# A nanobody against ribosomal protein bL17

The starting design was a nanobody that lay against helices and adjoining loops of large ribosomal subunit protein bL17 from Syntrophomonas wolfei subsp. wolfei, using its three CDR loops and part of its framework.

Target: MSYRRLGLRSDHRRSVLRNSVTSLLKEEKISTTETRAKEIKRLTEKMITLGKRGDLHARRQAAAYIMSDEVVQKLFSDIAARYEERNGGYTRLVKTGYRKGDGAPMVMIELVE

Starting nanobody: EVQLVESGGGLVQAGGSLRLFCAASGFIYDLIYWAWLRQAPGKRREWVALINGNGKTRYAKSVKDRFTISRDNAKNTVSLQMNSLKPEDTAIYFCAKMDYDGDTAKRSWGQGTQVTVSS

Predicted starting complex, target first:
Amino acid sequence: MSYRRLGLRSDHRRSVLRNSVTSLLKEEKISTTETRAKEIKRLTEKMITLGKRGDLHARRQAAAYIMSDEVVQKLFSDIAARYEERNGGYTRLVKTGYRKGDGAPMVMIELVE
Amino acid sequence: EVQLVESGGGLVQAGGSLRLFCAASGFIYDLIYWAWLRQAPGKRREWVALINGNGKTRYAKSVKDRFTISRDNAKNTVSLQMNSLKPEDTAIYFCAKMDYDGDTAKRSWGQGTQVTVSS
């Protein structure tokens, strides 16, 4: 059985998601494909839930995923505070058209408020 | 234990101003953020403003440019200057404080102060 590099395809997908979640928390608005958008939304909202917990264990979990210490700081000391009294629904998706070349459906994801 | 006490609430005419204060007493921890929240009659408590340990401020859209949060680290206080008040700003206003106590996050709440804006 020849060695298949399934881990590299999985690692690439995970890296794209991590970058996108990090960028969304940093810029509060990003564009992505519709196929990725649901997962980025779920993962970003998971990170915001960790920020709402606020303890060191939650921070370590977020830091293991988010690719920037500055973004982790923003999550715990800024973003999470905005959602103290909200339970879920921290992001929304807006369809924005189709990507040139392959016609992939595109969306914008943004933090609510 | 940290205790928070709000003050400065009252009755004010629409268009008027109030300044709320919140003072923390007890043991002092590493600040993550101060926040103001409010609860109008029959509604859920909602976030209004924050100031974090780095001094960065954020405001809910409904109060931006009318409210200003500020803090005095030496006195361990936070204040909320509320200008151009509207009847919809009527609520009980609460301050909240989030701190690091070692590895844990310690959340403290005040008892609230009533703000009533008459038309």

Numbering is sequential along each chain, not by an antibody scheme. CDR1 and CDR2 covered the target's helical stretch from Ser77 to Arg82, CDR3 reached target Lys52 through Arg59, and the framework rested on target Arg82, Glu84 and Glu85. The structures and binding effects described here, however plausible, were computed and not measured. Each variant was built on the best design so far, the incumbent, and compared with it.

## M98W/A105Y

In CDR3, Met98 grazed target Lys52 through Gly54, and Ala105 rested on target Gly54 and Asp55. The calculation strongly disfavored the pair. No reliable pose emerged, perhaps because the aromatic rings needed more room than this surface offered.

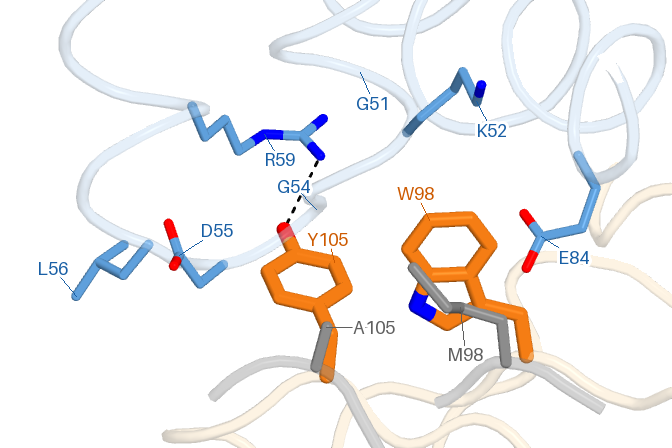
M98W/A105Y near target Lys52, Gly54 and Asp55, with old side chains gray, new ones orange and target residues blue. Each close-up shows one of several predicted models, with close polar atoms joined by dashes; some don't hold up in repeat predictions, and the text doesn't count them.

## R58N

Arg58 in CDR2 formed salt bridges with target Glu28 and Asp78 but lay against the like-charged target Arg82. Predicted binding was essentially unchanged, and the incumbent stayed. Asn58 hydrogen-bonded to Asp78, which, with relief from repulsion, may have offset the lost bridges.

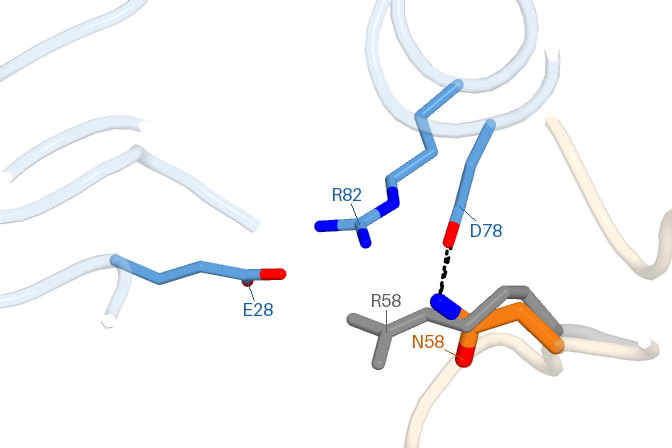
R58N with target Glu28, Asp78 and Arg82.

## L50H/N52Y/Y100Q/D103M

Binder Leu50 touched target Asp78, while Asn52, Tyr100 and Asp103 hydrogen-bonded to target Ser77, Arg59 and the Leu56 backbone, respectively. The set was predicted to impair binding severely. It gave no dependable pose, and no single substitution could be blamed.

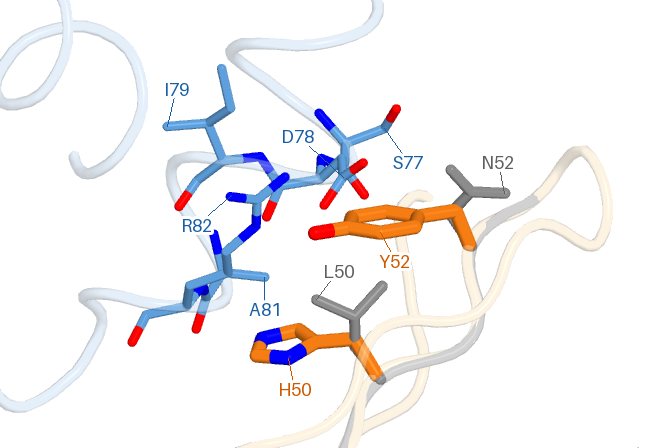
L50H and N52Y laid onto the earlier pose, near target Ser77 and Asp78.

## M98R

Binder Met98 only skimmed target Lys52, Arg53 and Gly54. Arginine was predicted to improve binding and was carried forward. It hydrogen-bonded to the backbone of Lys52 and Arg53, suggesting that a long donor can reach carbonyl oxygens even in a basic stretch.

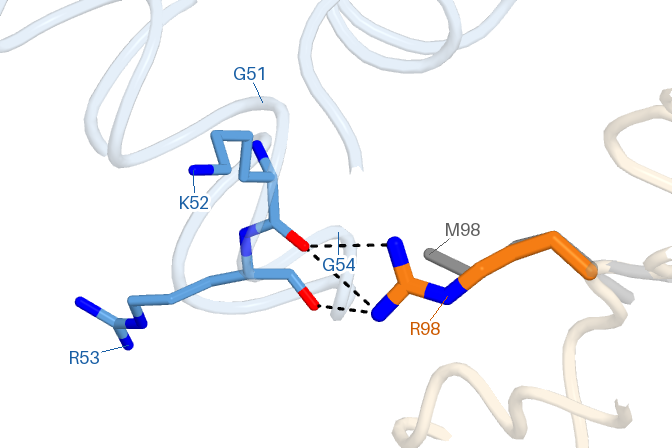
M98R beside target Gly51 through Gly54.

## L50V/N52D/A105S/R107H

Binder Leu50, Asn52 and Ala105 met target Asp78, Ser77 and Gly54, while Arg107 bonded to the target's Lys52 backbone and Glu84 carboxylate. This variant was heavily disfavored. Asp52, Ser105 and His107 found hydrogen bonds to target Gln73, the Arg53 backbone and Glu84, but these apparently could not replace the Ser77 bond and arginine's bridging contacts.

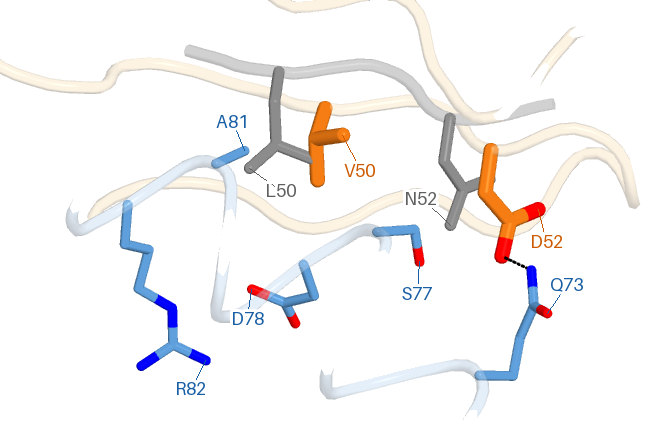
L50V and N52D near target Gln73, Ser77 and Asp78.

## R98E/R107N

Both binder arginines bonded to the target backbone around Lys52, and Arg107 also paired with target Glu84. Replacing them was predicted to impair binding greatly. The model found no convincing placement, plausibly because CDR3 had lost its anchors.

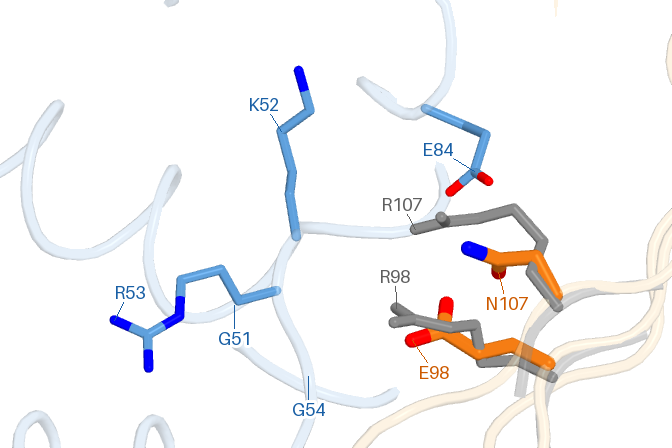
R98E/R107N laid onto the earlier pose, near target Lys52, Arg53 and Glu84.

## D30N/Y100M

Asp30 in CDR1 had no steady partner, while binder Tyr100 now bonded to the target's Gly54 backbone and lay against Asp55 and Leu56. The calculation favored the pair, which became the incumbent. Asn30 remained unengaged and Met100 only brushed the target, so the contacts did not explain the gain.

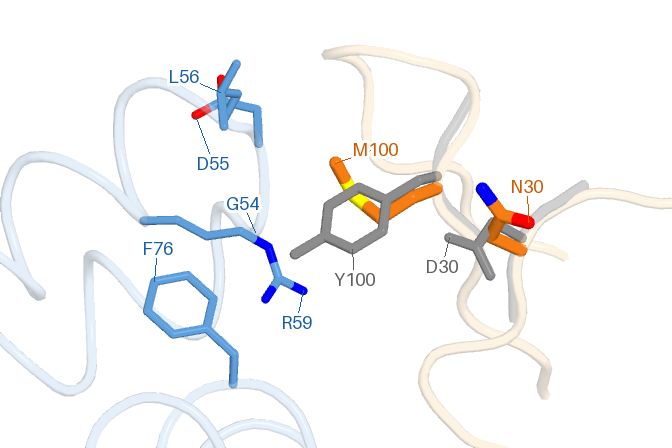
D30N/Y100M with target Gly54, Asp55, Leu56 and Arg59.

## I32L

Ile32 in CDR1 sat against target Ser77. Leucine was predicted to impair binding. It merely grazed target Ser77 and Arg59, so isoleucine's branching probably fitted this spot better.

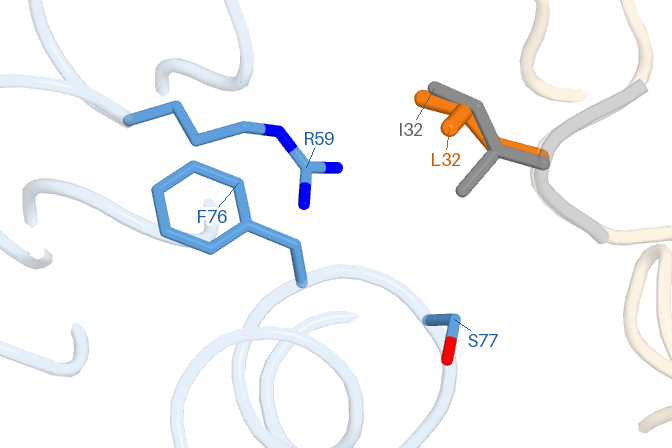
I32L near target Arg59, Phe76 and Ser77.

## Y33I/L50F/R58K/M100L

Binder Tyr33 covered target Ser77 and Ala81 and bonded to Glu84. Binder Leu50 and Arg58 met target Asp78, and Met100 made only glancing contact. The combination was strongly disfavored. No pose was trustworthy, leaving the cause unresolved.

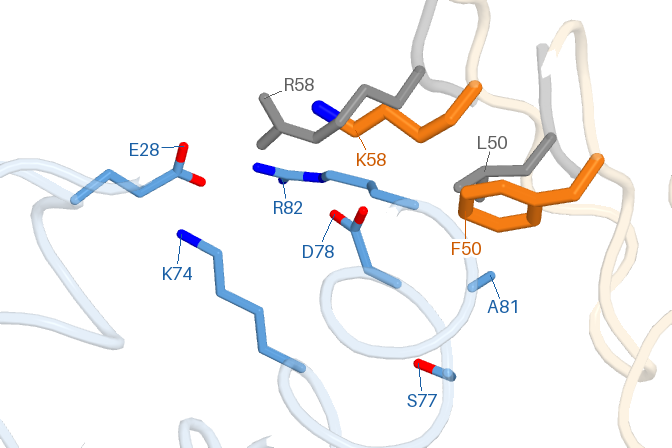
L50F and R58K near target Glu28, Asp78 and Arg82.

## R58Y

Binder Arg58 still bridged target Glu28 and Asp78. Tyrosine was predicted to impair binding sharply. It rested on Asp78, while binder Tyr33 and Asn52 lost their hydrogen bonds to target Glu84 and Ser77. Since asparagine had been tolerated, the ring's bulk seemed a likelier cause than the missing charge alone.

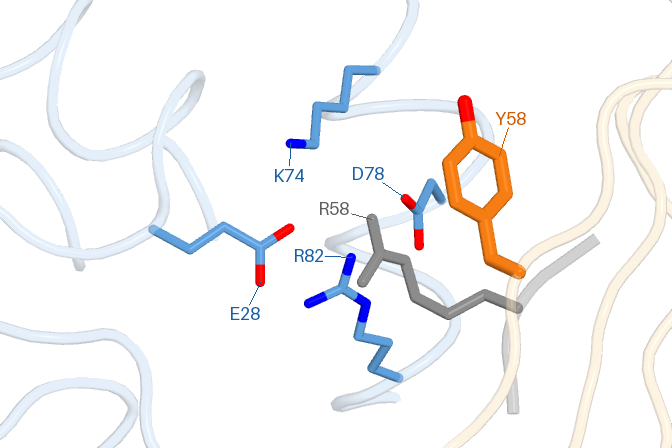
R58Y among target Glu28, Lys74, Asp78 and Arg82.

## Y33N/R58H/D103E/R107Y

Binder Tyr33 and Arg107 held target Glu84, binder Arg58 paired with target Glu28 and Asp78, and binder Asp103 lay on target Leu56. The calculation heavily disfavored this set. It yielded no credible pose, perhaps because several polar anchors changed together.

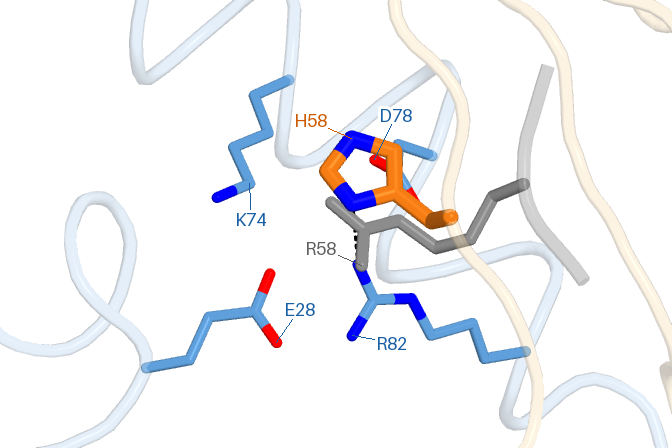
R58H with target Glu28, Asp78 and Arg82.

## Y33L/R58Y

Binder Tyr33 spanned target Ser77, Ala81 and Glu84, and Arg58 made its salt bridges. Binding was predicted to be greatly impaired. Leu33 kept the Ser77 and Ala81 contacts without the Glu84 bond, and Tyr58 simply leaned on target Asp78. R58Y alone could have accounted for the outcome.

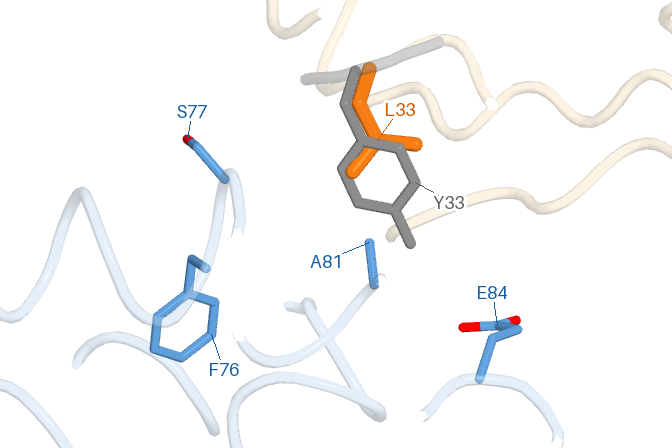
Y33L near target Ser77, Ala81 and Glu84.

## I32L/R58K/M100Y/A105V

Binder Ile32 touched target Ser77, Arg58 bridged target Glu28 and Asp78, and Met100 and Ala105 lay by target Gly54. This variant was disfavored by the calculation. Val105 kept its contact, but Leu32 and Tyr100 sat loosely and Lys58 made no salt bridge. I32L, unfavorable alone, probably contributed.

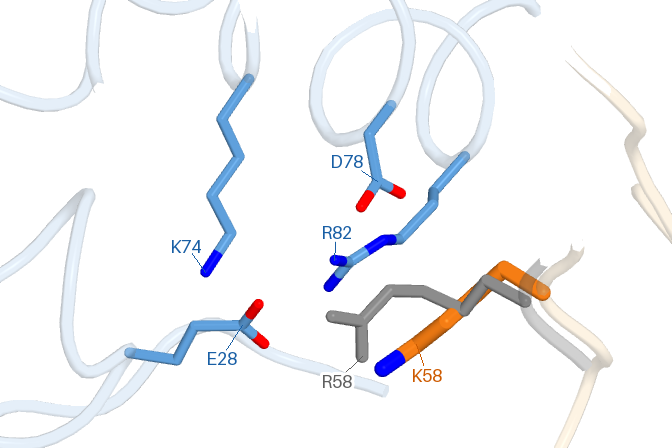
R58K among target Glu28, Lys74, Asp78 and Arg82.

## I32M/R98H/D103S/R107T

Binder Ile32 and Asp103 met target Ser77 and Leu56, while the arginines held the target's Lys52 and Arg53 backbone and Glu84. The substitutions were predicted to impair binding severely. Met32, His98 and Thr107 scarcely reached the target, which likely explained the loss. Ser103 kept the bond to Leu56, as a main-chain interaction would allow.

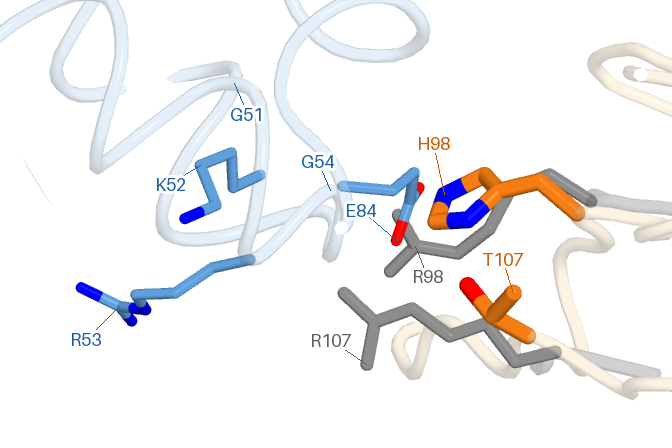
R98H and R107T near target Lys52, Arg53 and Glu84.

## Y33H/R58Y

Binder Tyr33 bonded to target Glu84, and Arg58 to target Glu28 and Asp78. The pair was strongly disfavored. No pose could be assigned with confidence, whereas R58Y alone had retained one, hinting that histidine added to the damage.

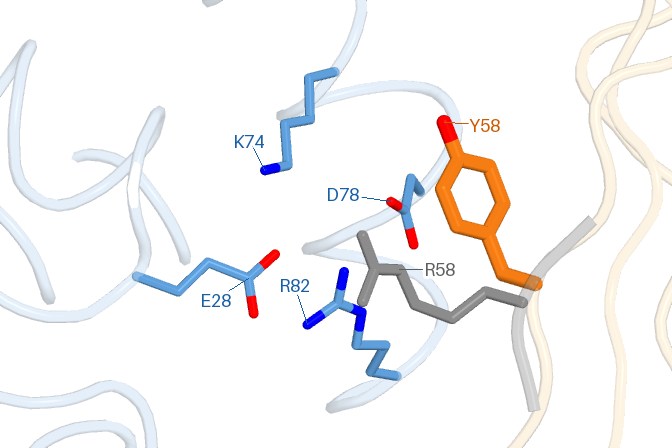
R58Y with target Glu28, Asp78 and Arg82.

## N52D/R58K/A105V/K106V

Binder Asn52 bonded to target Ser77, Arg58 made its salt bridges, Ala105 touched target Gly54, and binder Lys106 had no steady partner. The calculation disfavored the set by a wide margin. The valines changed little locally, but Asp52 lost the hydrogen bond and Lys58 the bridges, suggesting a loosened hold on the helix.

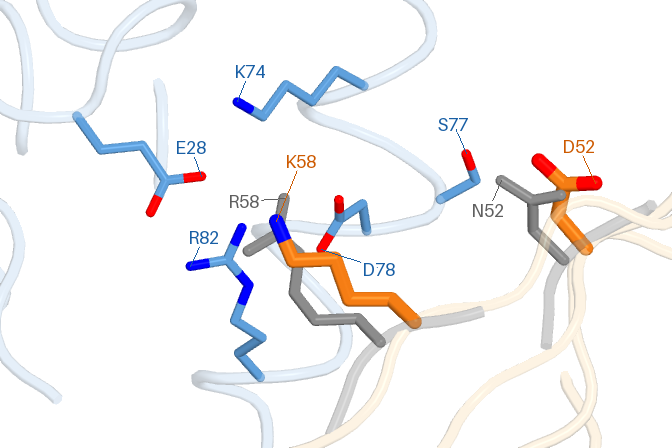
N52D and R58K near target Glu28, Ser77 and Asp78.

## Y33W/L50N/N54D/M100Y

Binder Tyr33 met target Ser77, Ala81 and Glu84, and Leu50 rested on target Asp78. Binder Asn54 and Met100 made little or no contact. This set was predicted to improve binding and became the incumbent.

Trp33 lay across the same target residues without a hydrogen bond, Asn50 bonded to target Asp78 and touched Ala81, and Asp54 grazed target Gln73. Tyr100 regained its bond to the target's Gly54 backbone. A broader ring and a polar partner for Asp78 may both have helped, but neither was tested alone.

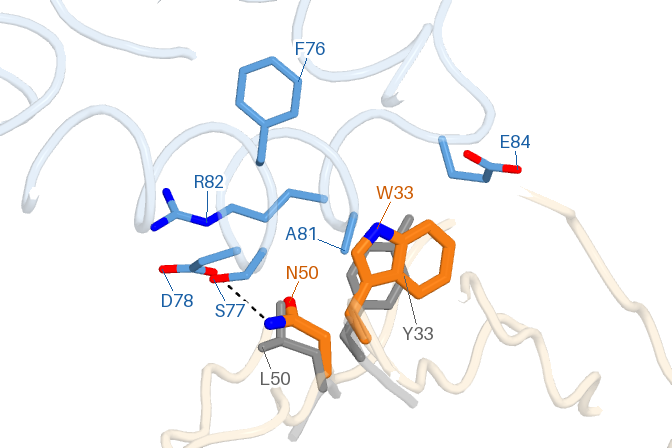
Y33W and L50N near target Ser77, Asp78, Ala81 and Glu84.

## R58E

Binder Arg58 now paired with target Glu28 and lay against target Arg82. Reversing its charge was predicted to impair binding greatly. Glu58 sat against target Asp78, the pose shifted, and binder Ile32 and Asn50 lost their respective holds on Ser77 and Asp78. Repulsion between the carboxylates was the likely cause.

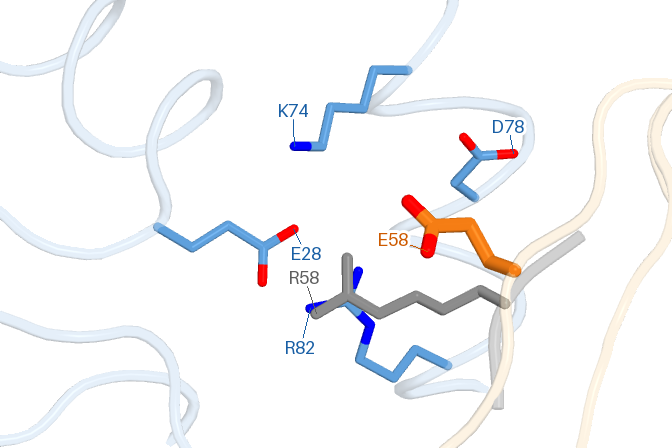
R58E among target Glu28, Lys74, Asp78 and Arg82.

## R58Y/R98E

Binder Arg58 engaged target Glu28, and Arg98 the backbone of target Lys52 and Arg53. The calculation strongly disfavored the pair. No reliable pose remained, probably because an already unfavorable tyrosine was joined by a glutamate unable to donate hydrogen bonds to carbonyls.

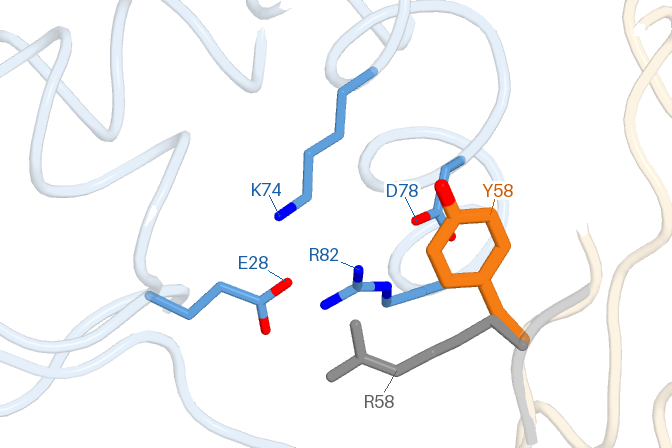
R58Y laid onto the earlier pose, near target Glu28, Asp78 and Arg82.

## The final design: D30N/Y33W/L50N/N54D/M98R

The overall best was the incumbent established by Y33W/L50N/N54D/M100Y, which retained M98R and D30N and restored the original Tyr100. It was strongly favored over the start, with a confidently predicted interface.

Final nanobody: EVQLVESGGGLVQAGGSLRLFCAASGFIYNLIWWAWLRQAPGKRREWVANINGDGKTRYAKSVKDRFTISRDNAKNTVSLQMNSLKPEDTAIYFCAKRDYDGDTAKRSWGQGTQVTVSS

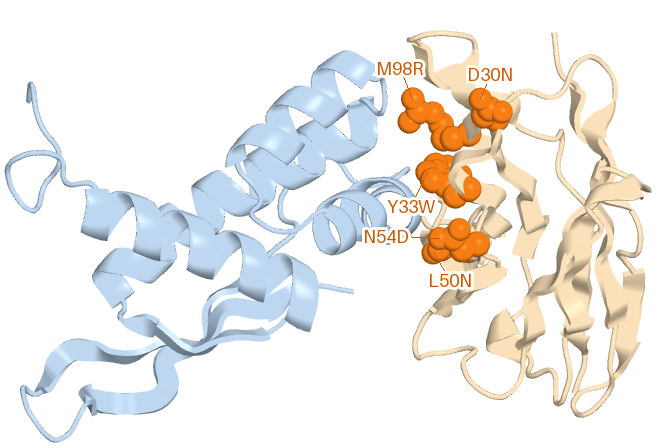
The final complex, with the target pale blue, the binder pale orange and side chains that differ from the start as orange spheres.

The predictions favored a binder that reached the target's exposed backbone with long hydrogen-bond donors. Arg98 was the only gain traced to a single substitution, and Arg107 linked the same backbone stretch to target Glu84. Every variant that removed either arginine fared badly, though always with other changes. Nearby, binder Tyr100, the Asp103 main chain and the small Ala105 covered target Gly54 through Leu56.

Along the target helix bearing Ser77, the favored binder had isoleucine at 32, a large aromatic at 33 and neutral amides at 50 and 52, although only position 32 was tested alone. Framework Leu37, Arg45, Trp47 and Trp109, never varied, supported the contact around target Arg82 through Glu85. Binder position 58 accepted arginine or, in the starting design, asparagine.

The calculations argued most directly against tyrosine or glutamate at binder position 58 and leucine at 32. Less directly, they argued against crowding 98 and 105 with rings, or giving up the CDR3 arginines for shorter or acidic side chains.